# Fitting a nanobody to a thioesterase

The surface this binder covers is formed by helices and neighboring strands, with a mix of nonpolar and polar side chains. It belongs to a thioesterase from Pseudomonadota, and the binder is a nanobody. Every structure and binding effect here is computed rather than measured.

Target sequence: MGHMNVMYYINFFDQASCHALSACGYKWTEMGDQNMGFADVKHTVEYKGEQKVGSPIVVESCVTRRGRTSLTLKHRMTNAETGELAATMEVITIHFDLAARKPVPLREDTIELIDSLLVENPED

Starting nanobody: QVQLQESGGGSVQAGGSLTLSCAASGYTSDILVMGWFRQAPGKENEGVAAISTYFGTTTYADSVKGRFTISRDNAKDTVYLRMNSLKPEDTAIYYCASLTKGSPSGGAPSYWGQGTQVTVSS

Co-folded model of the target and the binder:
């Protein structure tokens, strides 16, 4: 059934964003306890090739820009069996106080780590 | 263990607007993604829009980009599909679907609603 493609891709990209933010020092469990999170404000998705349900998928992620409250992430989804590029997503996401419902600056203690992960001109 | 109930379907003239709702109940904390699919007469089921639980990541079919907006009310476990600038080709049964924890990676949506009819006349 063709309708799986939308949810399948978005779930993988959502998990990739969790992992990328964790690598940036934002552990998912700690953010929930602090009533903090990230909110996506822009997605650019390019679908490169259909994948069957159950395909072995790998997502590679990088940070391409750091702002005061924001990160731009790039995700690259490939089929691990065939090597085929399945999809890419660029996302702008905002550090967000969930209680106050407003953007807040990235934590000062994460800036050096984030900058060490920056990739200015990622392939694809 | 998750039940989905759509509402808000109906008939509108071309160029009009309509908002669909999908209320989730049951084990809603297990939901990873909610989305909308549609099936027009004689056509295959088509993904329309989806929104993720963690970041609210959204995606849209090319045919609806700029016209449809998916959003979510976490307090009510409800997703909405606001459909603007409707065209006769948007006529279909619209189904809400969810993907939950515990499904095989890349598996089919775990739960489906019963569908709501949208009809757009010239």
């Amino acid at each position: 059934m063709g309708h799986m493609n939308v949810m399948y891709y978005i779930n993988f990209f959502d998990q990739a964003s969790c992992h990328a933010l964790s690598a940036c020092g934002y552990k998912w469990t700690e953010m929930g306890d602090q009533n903090m999170g990230f909110a996506d404000v822009k997605h650019t998705v390019e679908y490169k090739g259909e994948q069957k349900v159950g395909s072995p998928i790998v997502v590679e992620s990088c940070v391409t820009r750091r702002g005061r409250t924001s990160l731009t992430l790039k995700h690259r989804m490939t089929n691990a069996e065939t090597g085929e590029l399945a999809a890419t997503m660029e996302v702008i996401t905002i550090h967000f106080d969930l209680a106050a419902r407003k953007p807040v600056p990235l934590r000062e203690d994460t800036i050096e780590l984030i900058d060490s992960l920056l990739v200015e001109n990622p392939e694809d | 263990q998750v039940q989905l109930q759509e509402s808000g379907g109906g008939s509108v003239q071309a160029g009009g607007s309509l908002t669909l709702s999908c209320a989730a109940s049951g084990y809603t904390s297990d939901i990873l993604v909610m989305g909308w699919f549609r099936q027009a007469p004689g056509k295959e089921n088509e993904g329309v829009a989806a929104i993720s639980t963690y970041f609210g990541t959204t995606t849209y079919a090319d045919s609806v980009k700029g016209r449809f907006t998916i959003s979510r009310d976490n307090a009510k476990d409800t997703v909405y599909l606001r459909m603007n600038s409707l065209k006769p080709e948007d006529t279909a049964i619209y189904y809400c679907a969810s993907l939950t924890k515990g499904s095989p990676s890349g598996g089919a949506p775990s739960y489906w609603g019963q569908g709501t009819q949208v009809t757009v006349s010239s």

Numbering runs sequentially along each chain, not by an antibody scheme. Each step makes one or more substitutions in the parent, the best design so far, and is compared with it.

## Step 1: T57R

Does T57R, in CDR2, leave the nanobody binding better or worse than the parent?

Prediction: Much better.

Threonine packs against target I10 and H43 and hydrogen-bonds to D14. Arginine reaches further, forming salt bridges with target D14 and D40, hydrogen-bonding to S17 and the F13 backbone, and packing on H43 and M89. Its long stem and positive tip appear well matched to this acidic site. T57R is carried forward.

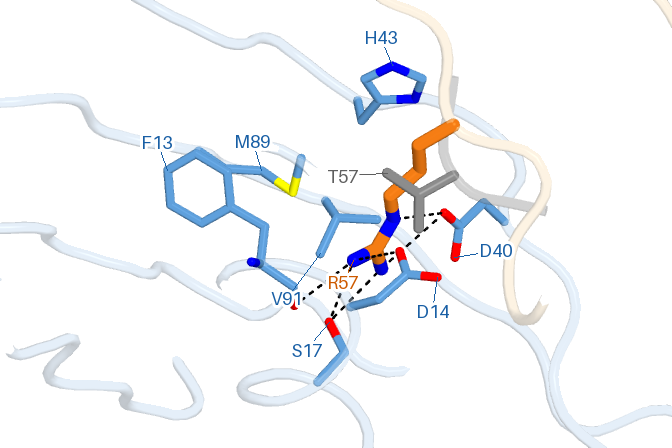
T57R near target F13, D14, S17, D40, H43 and M89, with the old side chain gray, the new one orange and target residues blue. These views use one predicted model apiece and draw its polar contacts as dashes; the text goes by what most predictions agree on, which may be fewer bonds.

## Step 2: S52N

What would you expect S52N, also in CDR2, to do to binding strength?

Prediction: Probably weaken it greatly.

Serine packs on target I10 and hydrogen-bonds to D14. The asparagine variant cannot be placed reliably on the target, so there are no new contacts to explain the loss. The parent keeps serine.

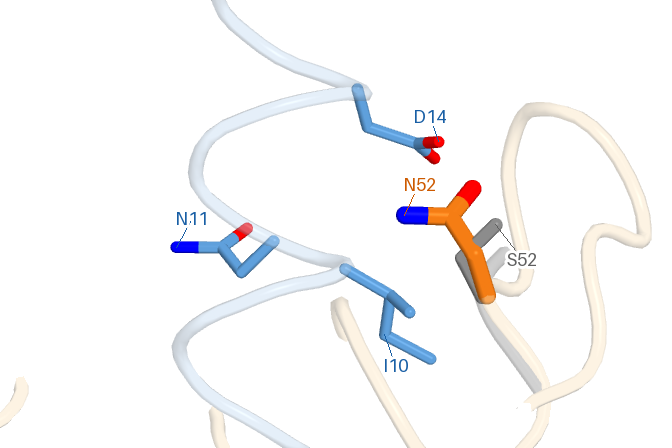
S52N laid onto the parent's pose, beside target I10, N11 and D14.

## Step 3: V33N

What does V33N, in CDR1, do to affinity?

Prediction: Lowers it.

Valine rests against target M7, I10 and N11. Asparagine trades that packing for hydrogen bonds to N11 and D14, while binder Y54 loses its backbone hydrogen bond to D14 and its contact with C18. In this parent, the new bonds apparently do not repay those losses, and valine stays.

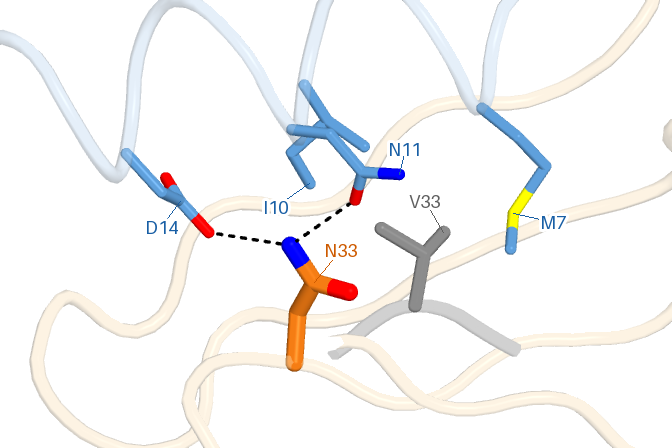
V33N with target M7, I10, N11 and D14.

## Step 4: G106P

Is the version with G106P in CDR3 a better binder than the parent?

Prediction: No, they are on par.

Glycine only grazes target M4, Y8, V53 and G54. Proline packs on Y8, but this peripheral contact seems to add little. The substitution is not kept.

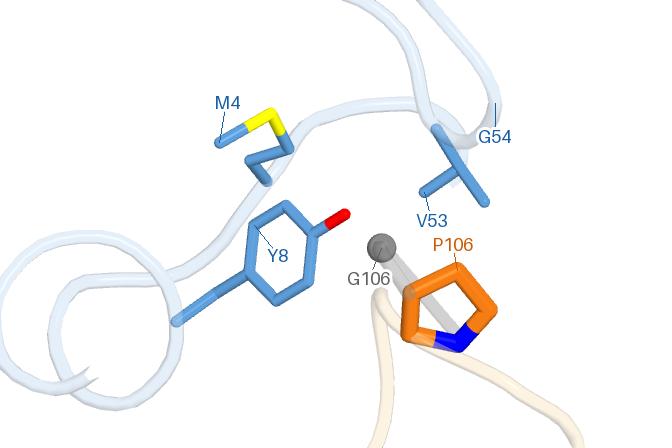
G106P with target M4, Y8, V53 and G54.

## Step 5: T58H

With T58H in CDR2, does the nanobody hold the target more or less tightly than the parent does?

Prediction: Less tightly.

Threonine hardly meets target H43, whereas histidine packs on it and adds a backbone hydrogen bond. Elsewhere, however, binder V33 and S52 lose their packing on target I10, and binder Y54 loses its backbone bond to D14. The local gain may come at the expense of the wider fit, so threonine stays.

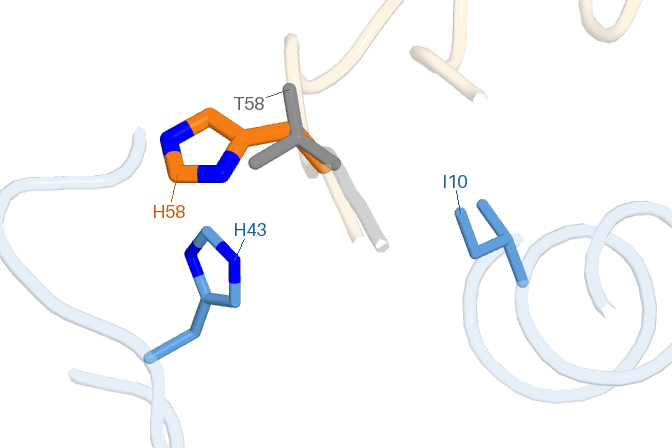
T58H with target I10 and H43.

## Step 6: G106V

How would you expect G106V, in CDR3, to affect binding strength?

Prediction: Probably very little.

Like proline, valine replaces glycine's glancing contacts with packing on target Y8. Two different side chains give the same result, suggesting that this contact matters little. The parent is unchanged.

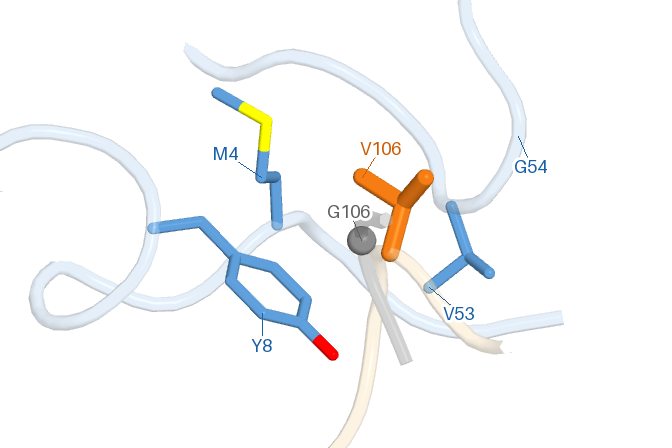
G106V with target M4, Y8, V53 and G54.

## Step 7: F55H

What happens to affinity with F55H, in CDR2?

Prediction: It falls sharply.

Phenylalanine packs against target D14, S17, C18, L21, W28 and D40. Histidine keeps the backbone hydrogen bond to D14 but loses L21 and D40, and binder R57 loses its salt bridge with D14. New contacts from binder Y54 to target Q15 and binder S105 to target G54 do not compensate. A smaller, more polar ring probably suits this partly hydrophobic pocket poorly. Phenylalanine stays.

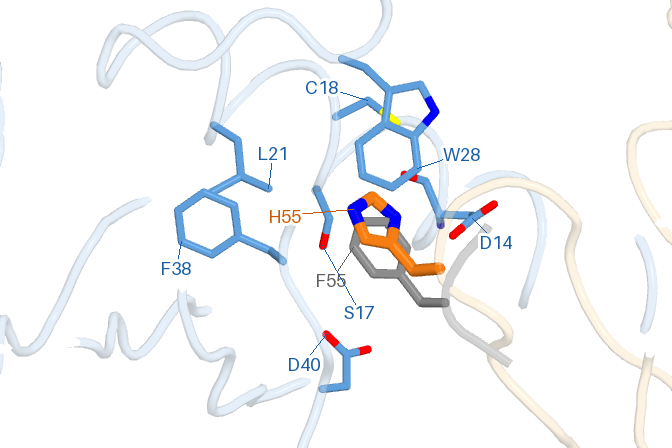
F55H with target D14, S17, C18, L21, W28, F38 and D40.

## Step 8: S105P

Does S105P, in CDR3, give a better binder than the parent?

Prediction: No, the two are about equal.

Serine brushes target Y8, F12 and G54, and proline brushes only Y8. With so little contact either way, there seems little to gain or lose. Serine is retained.

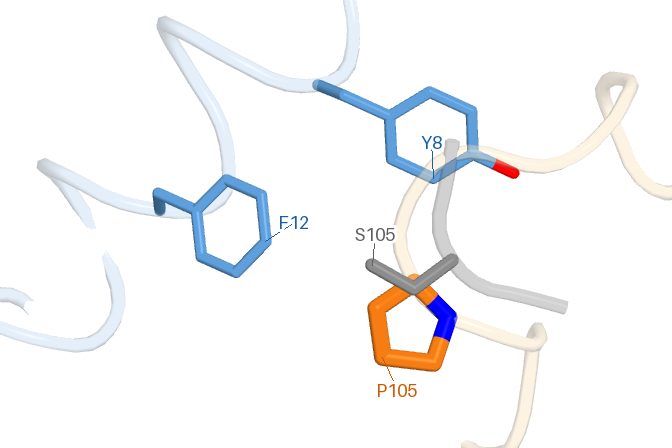
S105P with target Y8 and F12.

## Step 9: V33N, S52N and G107S

Do V33N, S52N and G107S, one in each CDR, together leave the nanobody binding better or worse than the parent?

Prediction: Much worse.

In the parent, V33 packs on target M7, I10 and N11, S52 contacts I10 and D14, and the G107 backbone hydrogen-bonds to Y8. The variant has no dependable pose. S52N alone does the same in this parent, so it may be enough to account for the result. None of the three is kept.

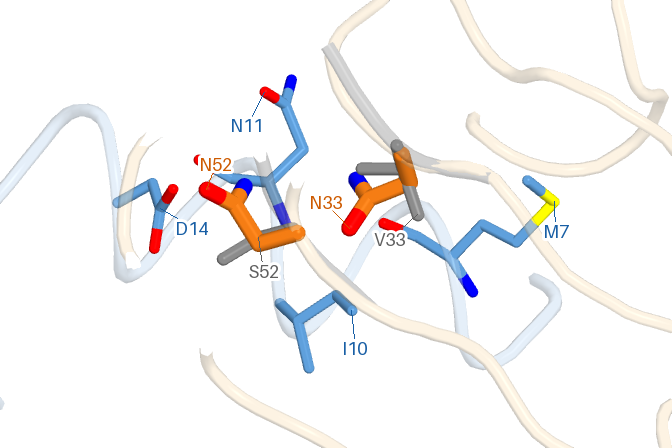
V33N and S52N laid onto the parent's pose, beside target M7, I10, N11 and D14.

## Step 10: A97R

What might A97R, at the base of CDR3, do to binding strength?

Prediction: Probably weaken it a great deal.

Alanine scarcely reaches target M7. Arginine packs on it, but the binder shifts and its P109 loses contact with that same methionine. A bulky, charged side chain likely fits badly beside this nonpolar residue. Alanine stays.

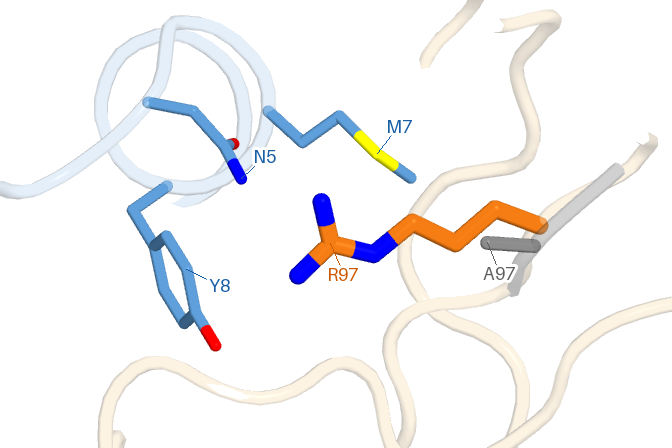
A97R with target N5, M7 and Y8.

## Step 11: T59L

What does T59L, in CDR2, do to affinity?

Prediction: Raises it.

Threonine packs on target V6 and I10 and hydrogen-bonds to Y47. Leucine gives up that bond but extends the packing to Y9 and V45, which plausibly suits such a hydrophobic patch. The backbones of binder T58 and Y60 now bond to target H43 and Y47, and binder R57 gains packing on I10. Binder V33 loses target N11, and binder Y54 loses C18 and its bond to D14. T59L joins T57R in the parent.

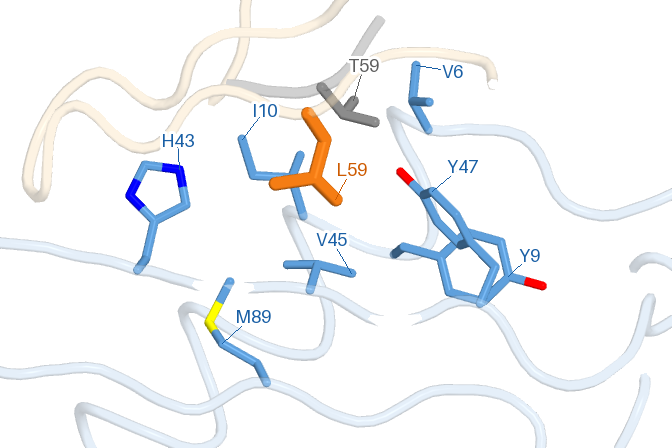
T59L with target V6, Y9, I10, V45 and Y47.

## Step 12: G107S

Is the version with G107S in CDR3 a better binder than the parent?

Prediction: No, it is a poorer one.

Glycine lightly touches target M7, Y8 and N11, and serine only Y8. Binder A50 gains packing on M7, but binder G106 loses its backbone hydrogen bond to N11. Serine may alter how the loop lies, though these small changes explain little. Glycine stays.

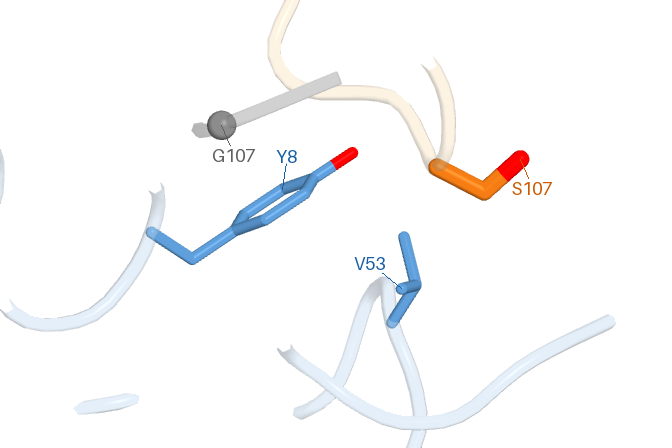
G107S near target Y8 and V53, with the parent laid onto the new pose.

## Step 13: L32N

With L32N in CDR1, does the nanobody bind the target better or worse than the parent?

Prediction: Worse.

Leucine just reaches target N11, while asparagine makes no lasting contact. CDR3 rearranges its contacts: S105 gains target F12 and G107 bonds to Y8, but G106 loses its bond to N11. Binder A50 also gains target M7. The cost may be indirect, and leucine is retained.

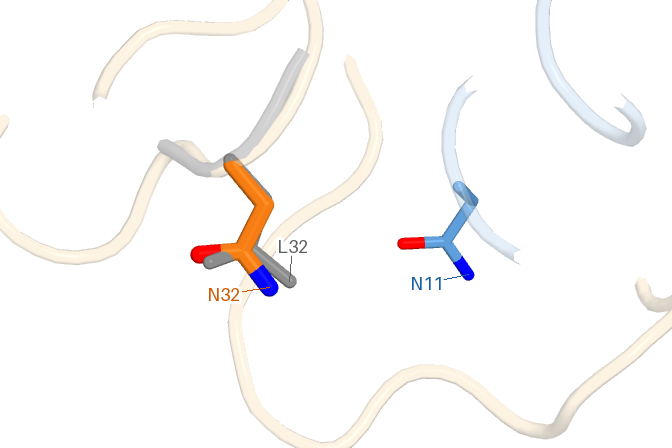
L32N with target N11.

## Step 14: Y54I, R57T and L59T

What would you expect Y54I, R57T and L59T, all in CDR2, to do to binding strength?

Prediction: Probably weaken it severely.

Isoleucine exchanges tyrosine's packing on target W28 for C18 and a backbone bond to D14. T57 hydrogen-bonds to target D14 and H43 but cannot make arginine's salt bridges, and T59 regains Y47 while losing Y9 and V45. Undoing two earlier gains likely explains much of the drop, but the effect of Y54I cannot be separated. The parent stands.

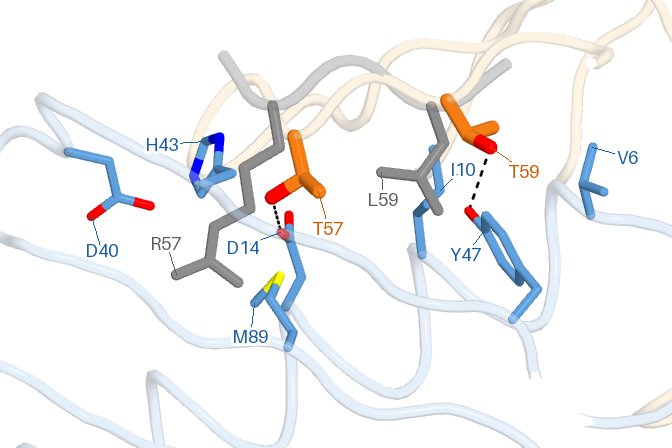
R57T and L59T with target V6, I10, D14, D40, H43 and Y47.

## Step 15: Y54R

How does Y54R, in CDR2, change affinity?

Prediction: It raises it.

Tyrosine packs on target W28, and arginine packs on both W28 and C18. Next door, binder F55 gains target F38 and swaps its packing on D40 for a backbone-to-backbone hydrogen bond. Arginine forms no salt bridge here, so the benefit may come from its flexible stem and the reseating of F55. Y54R is carried forward.

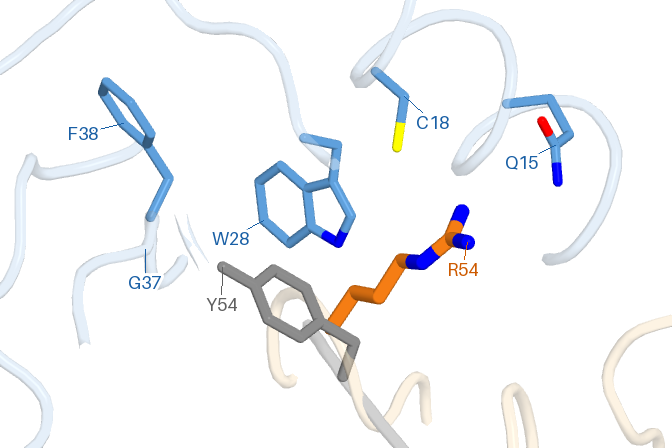
Y54R with target Q15, C18, W28 and F38.

## Step 16: V33N, S52N and G107S

On the present parent, do V33N, S52N and G107S, spread across the CDRs, give a better binder?

Prediction: Yes, this is the better binder.

N33 preserves valine's packing on target M7 and I10. N52 keeps serine's contact with I10 and hydrogen bond to D14, and adds packing on D14. S107 merely skims Y8, where glycine also skimmed M7 and N11. Binder L32 and R54 now pack on target D14, and R54 takes over the salt bridge to it from R57.

The same trio fares far worse in step 9, before T59L and Y54R, which suggests that one or both make room for it by adjusting the fit. No single member can be credited, and all three are kept.

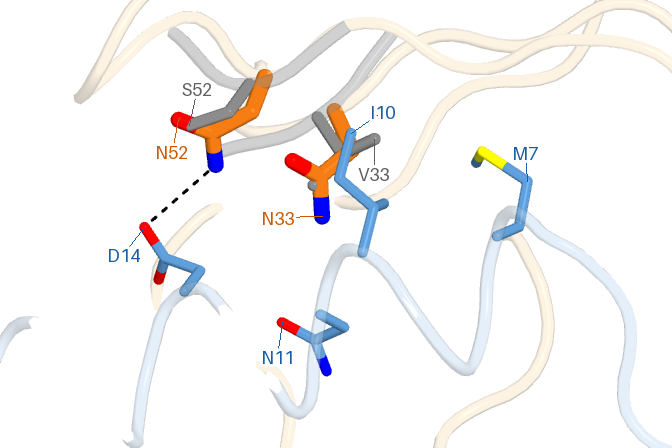
V33N and S52N with target M7, I10, N11 and D14.

## The resulting design

The best design overall carries V33N, S52N, Y54R, T57R, T59L and G107S. It is predicted to bind far better than the starting nanobody, with a confidently modelled interface.

Final nanobody: QVQLQESGGGSVQAGGSLTLSCAASGYTSDILNMGWFRQAPGKENEGVAAINTRFGRTLYADSVKGRFTISRDNAKDTVYLRMNSLKPEDTAIYYCASLTKGSPSGSAPSYWGQGTQVTVSS

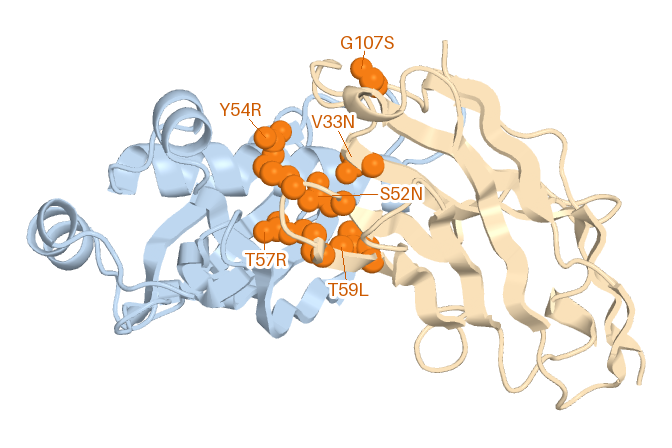
The final complex, with the target pale blue, the binder pale orange and side chains that differ from the start shown as orange spheres.

## What this target wants

The predictions favor an interface carried by CDR2. Binder position 57 wants arginine, reaching the acidic site at target D14 and D40. Position 55 favors phenylalanine against target C18, L21 and W28, and position 59 favors leucine on V6, Y9, I10 and V45. Arginine at binder 54 packs on target C18 and W28 and can also pair with D14. Binder 33 and 52 sit over target I10, and asparagines there are favored only as a set with S107, once R54 and L59 are present.

The predictions argue against histidine at binder 55 or 58, asparagine at 32, and arginine at 97 beside target M7. The substitutions tried at binder 105 and 106 offer no expected gain. Above all, the predictions favor judging a new contact by what it does to the rest of the interface, in the parent at hand.